# Substitutions in a minibinder against a bacterial universal stress protein

The binder covered a mixed surface on a bacterial universal stress protein: a loop rich in hydrophobic side chains, the helical stretches flanking it, a short piece of strand and several polar patches. All structures and outcomes below were computed, not measured, and real binding may differ.

Target sequence: MFNPKKILVPTDFSEGEDRRSVYALRQAIEIASQFNAELIILHVISENVSHMPLFFLDDEKLAGLQDKLKEHSEHELQKLKEKYVSDDIKVSYKIRQGSAYHEILEEEKESKVDLIVISSRGHSHLTEFFYGSTTEKVVRRATCSVLVVRNINERDGN

Starting binder, 75 residues: SNNFDLVGYRQAKADDGKTIVALVIRDDDGRYLLAALKTDDDEPDAEWSPDFRNEEVAEDQVEDAIAAAIEAFRN

Predicted starting complex, target first:
Amino acid sequence: MFNPKKILVPTDFSEGEDRRSVYALRQAIEIASQFNAELIILHVISENVSHMPLFFLDDEKLAGLQDKLKEHSEHELQKLKEKYVSDDIKVSYKIRQGSAYHEILEEEKESKVDLIVISSRGHSHLTEFFYGSTTEKVVRRATCSVLVVRNINERDGN
Amino acid sequence: SNNFDLVGYRQAKADDGKTIVALVIRDDDGRYLLAALKTDDDEPDAEWSPDFRNEEVAEDQVEDAIAAAIEAFRN
Repeated sequence: MFNPKKILVPTDFSEGEDRRSVYALRQAIEIASQFNAELIILHVISENVSHMPLFFLDDEKLAGLQDKLKEHSEHELQKLKEKYVSDDIKVSYKIRQGSAYHEILEEEKESKVDLIVISSRGHSHLTEFFYGSTTEKVVRRATCSVLVVRNINERDGN
Repeated sequence: SNNFDLVGYRQAKADDGKTIVALVIRDDDGRYLLAALKTDDDEPDAEWSPDFRNEEVAEDQVEDAIAAAIEAFRN
């Protein structure tokens, strides 16, 4: 029986102009409200940030960048909660850094989630289902149910 | 140590499933410096991805510059 009680929604901070992240979040919120489920909003800071050639920062400043990214991410998740999540939903925020699919799966295990809500890129062919994406790897390896949210509104930018 | 500020950061998925990271820092000299990268978080492939940029941007253009960098890499 489909009855999720703890929902994980990985989220990026391209809100406003990148509606893909918002679609998955809005769907997760709707499910959380309908089933009285707890919502965990997760952001995974790319591990490749540490490999960016940031020629304008010395080593000391580079060592501080990860903390600044975490702090910034916490503020952005709080803004998303304030904009989209009603007060009657139990919500928590998680910031991880690393490989996106790996960190999503680690959070699944740590928090014992029973549903992952994740976006589709919309350009995956049916024969190439979940081609080369974080979504594909999560679907293949998750131990709980995964809801893949398609971006229905990507046609012609309307 | 000398201060810098992280004044903007976004991370998004490109149409091909790769990750785009764009950030802007304000350095010691008051310059606003954008860095952006497109990469495969799960399977790094630096050879096919010449997709790094650095540029100085105006203070009042930080958010627009981040958005433009994201869109330039989105494909």

Each round altered the current lead, initially the starting binder. Residues belong to the binder unless labelled as the target's.

Round 1. Here L23→F with I25→V kept predicted binding steady. On strand 2, the larger F23 reached beyond target M52 to L54 and L65, while the shorter V25 held target F56 but lost L57. Gain and loss may have cancelled, and neither substitution was kept.

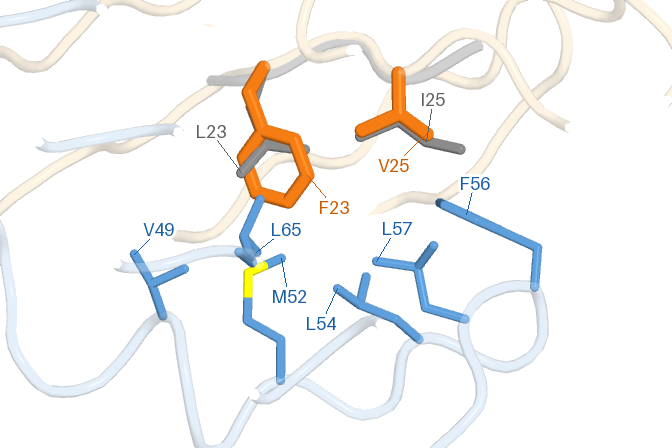
L23→F and I25→V near target M52, L54, F56, L57 and L65, with old side chains gray, new ones orange and target residues blue. Dashes in these pictures mark polar contacts in a single prediction; a bond that most other predictions lack is treated as absent in the text.

Round 2. The N2→D variant, built from the current lead, was modelled as neither stronger nor weaker. This loop asparagine had only grazed target K61, so little seemed at stake when aspartate found no stable partner.

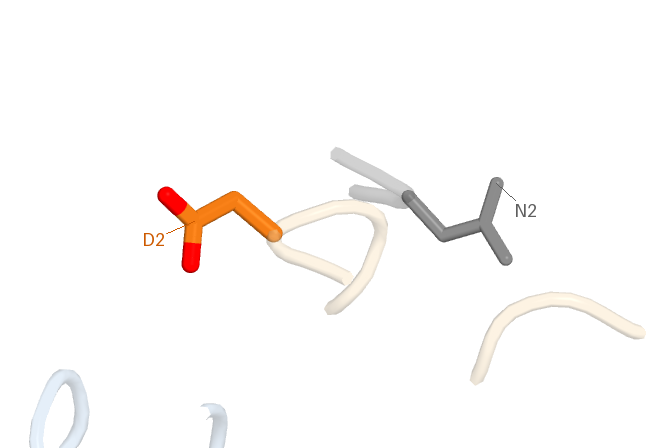
N2→D, with the old binder laid onto the new pose and no target residue close enough to draw.

Round 3. The variant with F4→Y and K13→E was predicted to bind better and became the current lead. In its loop, Y4 stayed against target L57, K61 and K68 and added hydrogen bonds to the backbone of target K61 and L65. On strand 1, E13 left target R121, kept a hydrogen bond to target T134 and gained others to the backbone of target S133 and T134. A carboxylate suits the exposed amides at the start of a helix, but the paired substitutions could not be credited separately.

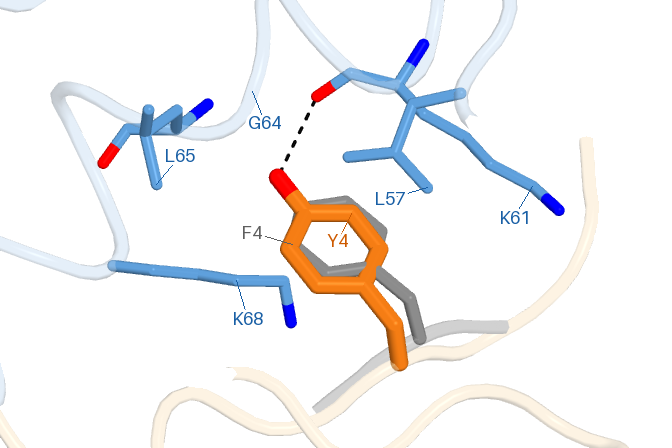
F4→Y among target L57, K61, L65 and K68.

Round 4. Given E13→L, the variant was expected to fall short of the current lead in binding. Leucine merely brushed target D12 and could not replace the hydrogen bonds to target S133 and T134, which suggested that those bonds mattered.

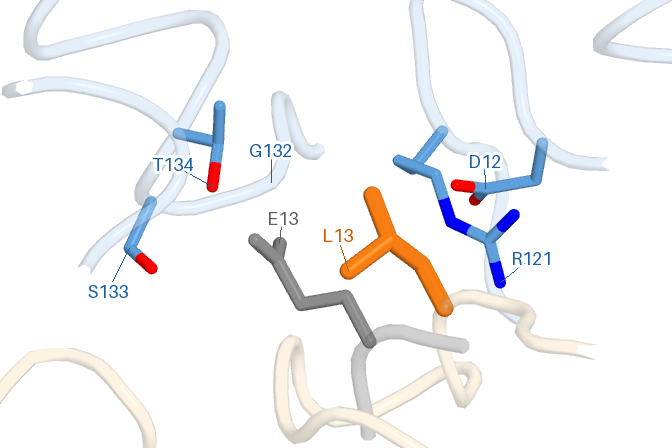
E13→L near target D12, S133 and T134.

Round 5. Here N54→V left computed binding about level. This strand 4 position exchanged a hydrogen bond to the backbone of target P53 for nonpolar contact with target F56, apparently an even trade.

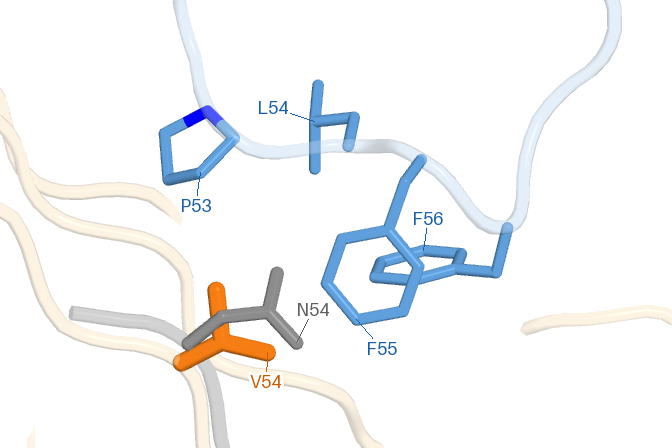
N54→V beside target P53 through F56.

Round 6. Made from the current lead, the Y9→L variant was the weaker binder in the prediction. On strand 1, tyrosine had lain against target F13, H43, L69 and H72 and hydrogen-bonded to that H43. Leucine retained only target L69 and H72, probably for lack of the ring's reach and its hydroxyl.

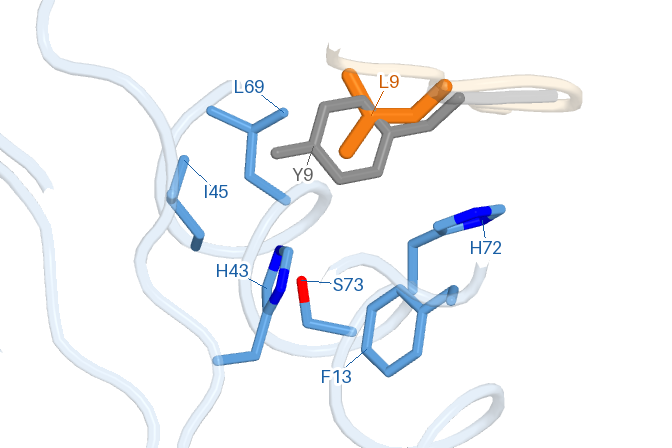
Y9→L with target F13, H43, L69 and H72.

Round 7. The Y9→I variant was predicted to bind worse. Of the tyrosine's partners, isoleucine kept just target H72. Both aliphatic replacements also cost L23 its contacts with target L54 and L65, and hydrophobicity alone appeared insufficient at position 9.

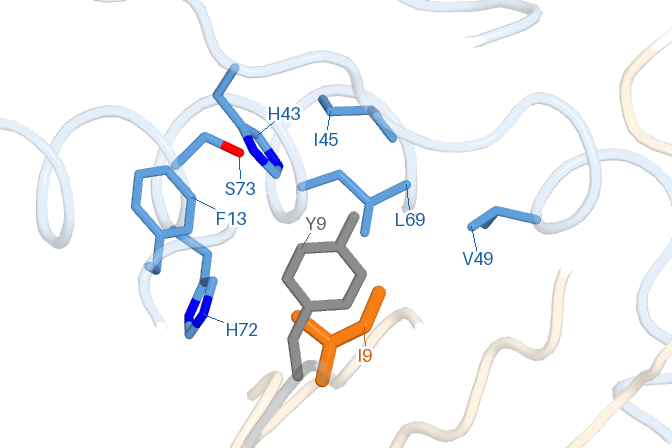
Y9→I with target F13, H43, L69 and H72.

Round 8. Given E43→N, the variant was expected to equal the current lead in binding. The loop glutamate had only skimmed target K137, and asparagine made no lasting contact, so this charge probably contributed little.

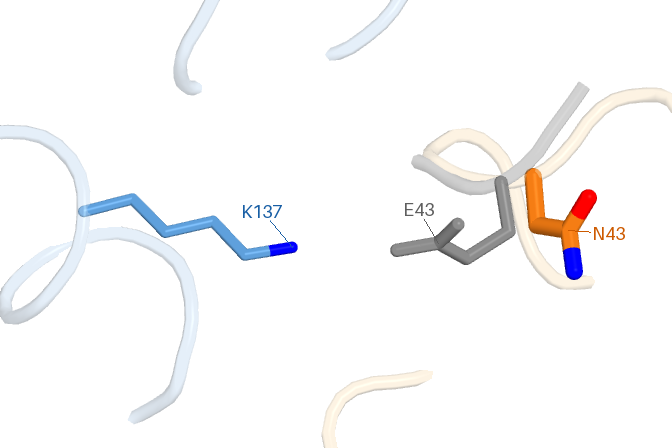
E43→N near target K137.

Round 9. Here L6→G lowered predicted binding sharply. The strand 1 leucine had nestled against target K68, L69 and H72 on a helix, and glycine left that face uncovered. Nearby Y4 also lost its hydrogen bonds to target K61, L65 and K68, suggesting that L6 helped seat the adjoining loop.

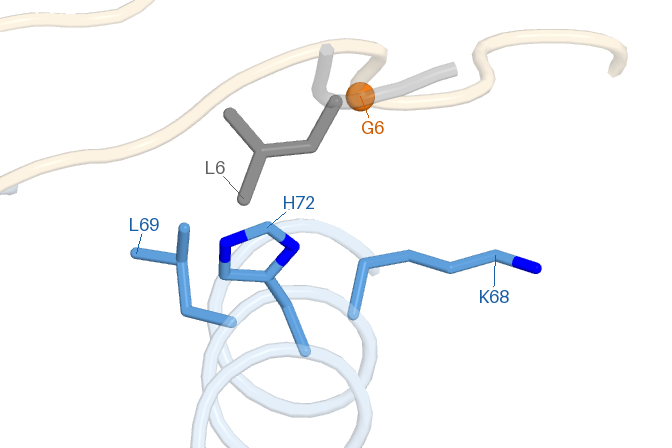
L6→G facing target K68, L69 and H72.

Round 10. Built from the current lead, the variant with A35→G and T39→V was modelled as neither stronger nor weaker. On strand 3, glycine swapped alanine's contacts with target P53 and L54 for faint ones with target M52 and L54. Valine still rested against target N48 but lacked threonine's hydrogen bond to it. Together these losses seemed tolerable.

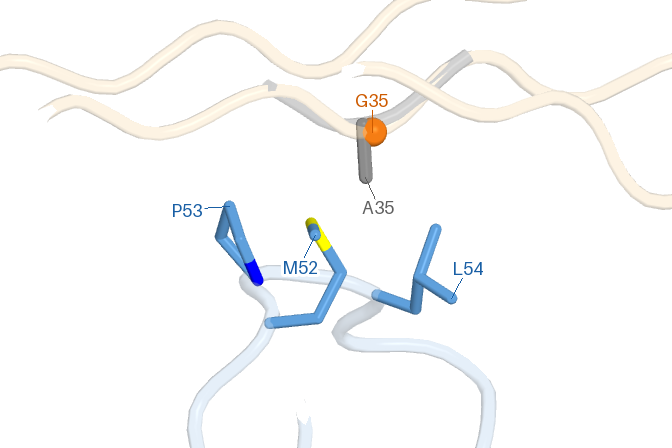
A35→G near target M52, P53 and L54.

Round 11. The R10→Y variant bound worse, by prediction. On strand 1, tyrosine kept arginine's contact with target S14 and added target F13. Elsewhere, L23, A35 and F52 parted from target L54, P53 and F55, respectively, though the contacts did not clearly explain the decline.

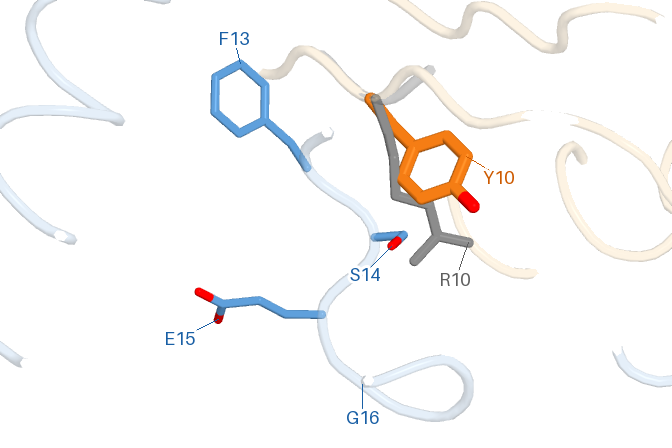
R10→Y beside target F13 through G16.

Round 12. Given A12→G and A35→I, the variant was expected to match the current lead in binding. Position 12 on strand 1 stayed marginal, lightly touching target S14 and now D12. The bulkier I35 met target M52 instead of P53 and L54, plausibly one nonpolar contact standing in for another.

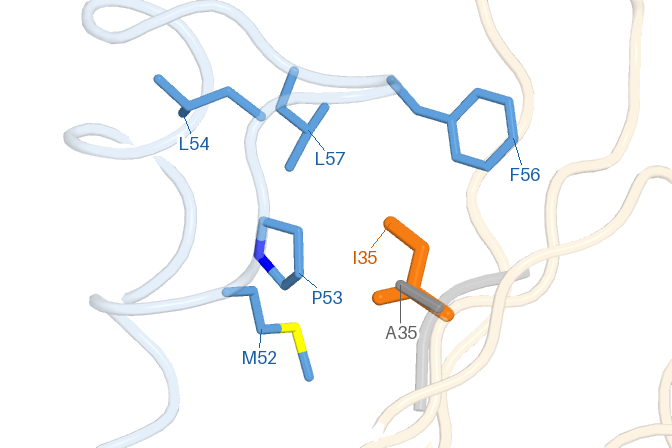
A35→I near target M52, P53 and L54.

Round 13. Here L6→Q greatly reduced computed binding. Glutamine failed to settle against target K68, L69 and H72. With glycine faring similarly, the position appeared to need nonpolar bulk, which a long polar side chain could not supply.

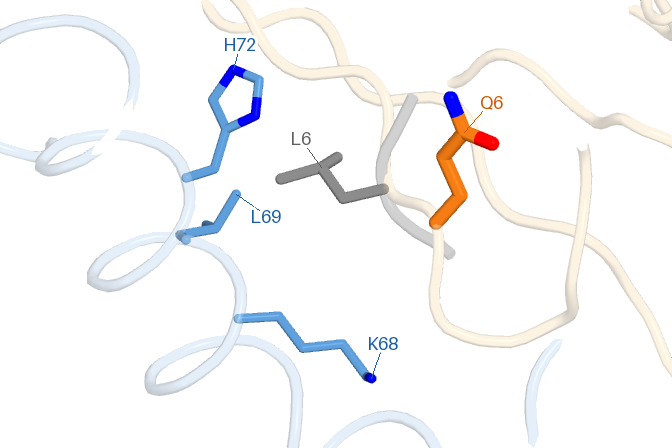
L6→Q facing target K68, L69 and H72.

Round 14. The G8→S variant, derived from the current lead, was predicted to be about as strong a binder. Both residues made only glancing contact with target H72 from strand 1, and the added hydroxyl found no evident use.

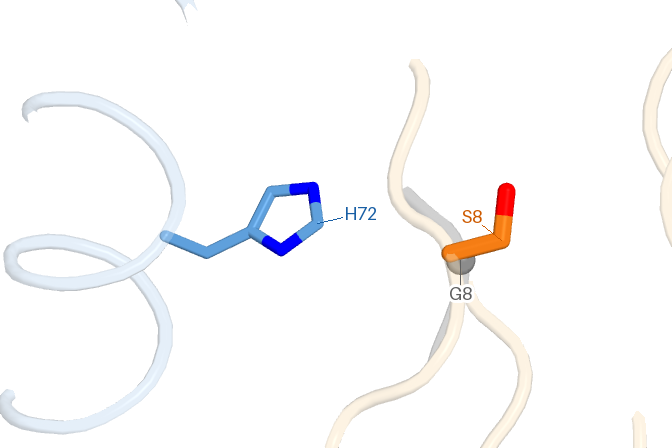
G8→S near target H72.

Round 15. The L37→G variant was predicted to bind better and became the current lead. Leucine on strand 3 had leaned on target N48 and M52, whereas glycine had no stable partner. Elsewhere, D15 gained a salt bridge to target R121, A35 met target F56, and the A46 backbone hydrogen-bonded to target H51. Removing bulk may have let the binder settle differently. The contacts lost in round 11 were lost here too, so their loss alone did not account for that earlier decline.

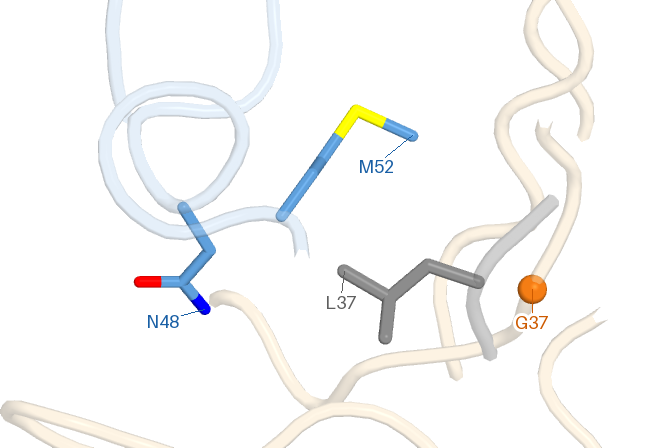
L37→G beside target N48 and M52.

Round 16. Given D15→L and W48→I, both in loops, the variant was expected to trail the current lead in binding. L15 forfeited the salt bridge to target R121. I48 still touched target H51, M52 and P53 but lost tryptophan's contact with target N48, including a hydrogen bond to its backbone. Either substitution, or both, could have been responsible.

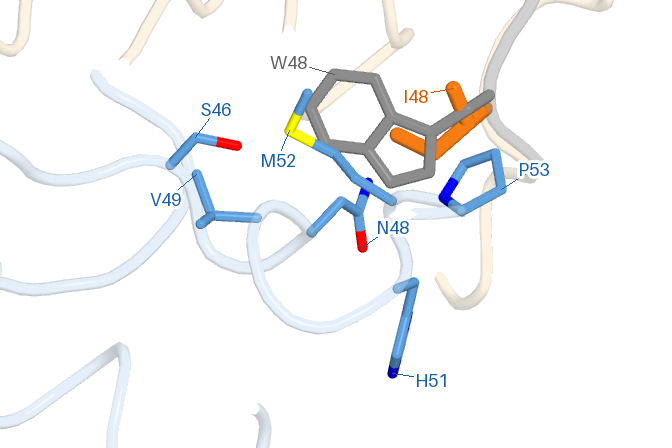
W48→I among target N48, H51, M52 and P53.

Round 17. Here I25→V held modelled binding steady. As in round 1, valine on strand 2 kept target F56 and released target L57. Tested alone, the shortening suggested that the latter contact was dispensable.

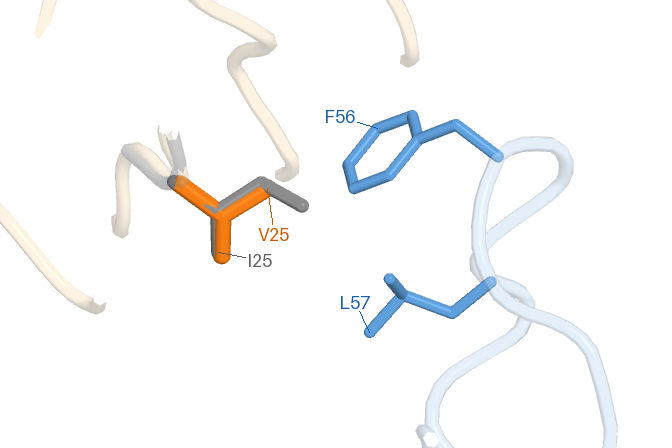
I25→V beside target F56 and L57.

Round 18. Built from the current lead, the N54→F variant was computed to be neither stronger nor weaker. The strand 4 asparagine's hydrogen bonds to the backbone of target P53 and F55 gave way to ring contacts with target F55 and F56. As with valine, nonpolar contact seemed to compensate without adding more.

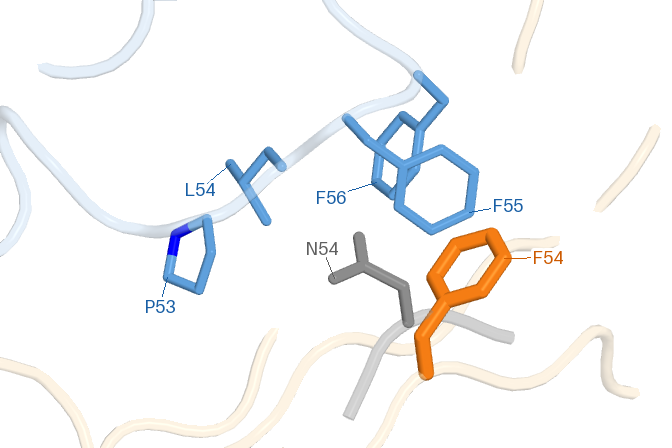
N54→F beside target P53 through F56.

The best design overall came from round 15. It carried F4→Y, K13→E and L37→G and was predicted to bind far better than the start, with a confidently modelled interface.

Final binder: SNNYDLVGYRQAEADDGKTIVALVIRDDDGRYLLAAGKTDDDEPDAEWSPDFRNEEVAEDQVEDAIAAAIEAFRN

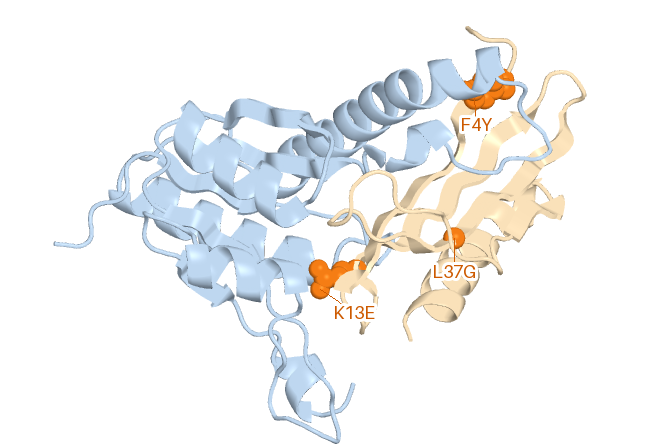
The final complex, with the target pale blue, the binder pale orange and side chains that differ from the start as orange spheres.

The predictions favored a binder anchored through strand 1: nonpolar leucine at position 6 against target K68, L69 and H72, tyrosine at 9 reaching target F13 and H43, and glutamate at 13 accepting hydrogen bonds from target S133 and T134. They also preferred glycine to leucine at 37. Y4, D15 and W48 supplied further polar bonds, although each was tested only in a paired substitution.

Positions 23, 25, 35 and 54, along the target's hydrophobic loop, tolerated the replacements tried, as did the peripheral positions 2, 8, 12 and 43. The predictions weighed most heavily against glycine or glutamine at 6, and also against aliphatic residues at 9, leucine at 13, tyrosine at 10, and giving up D15 and W48 together.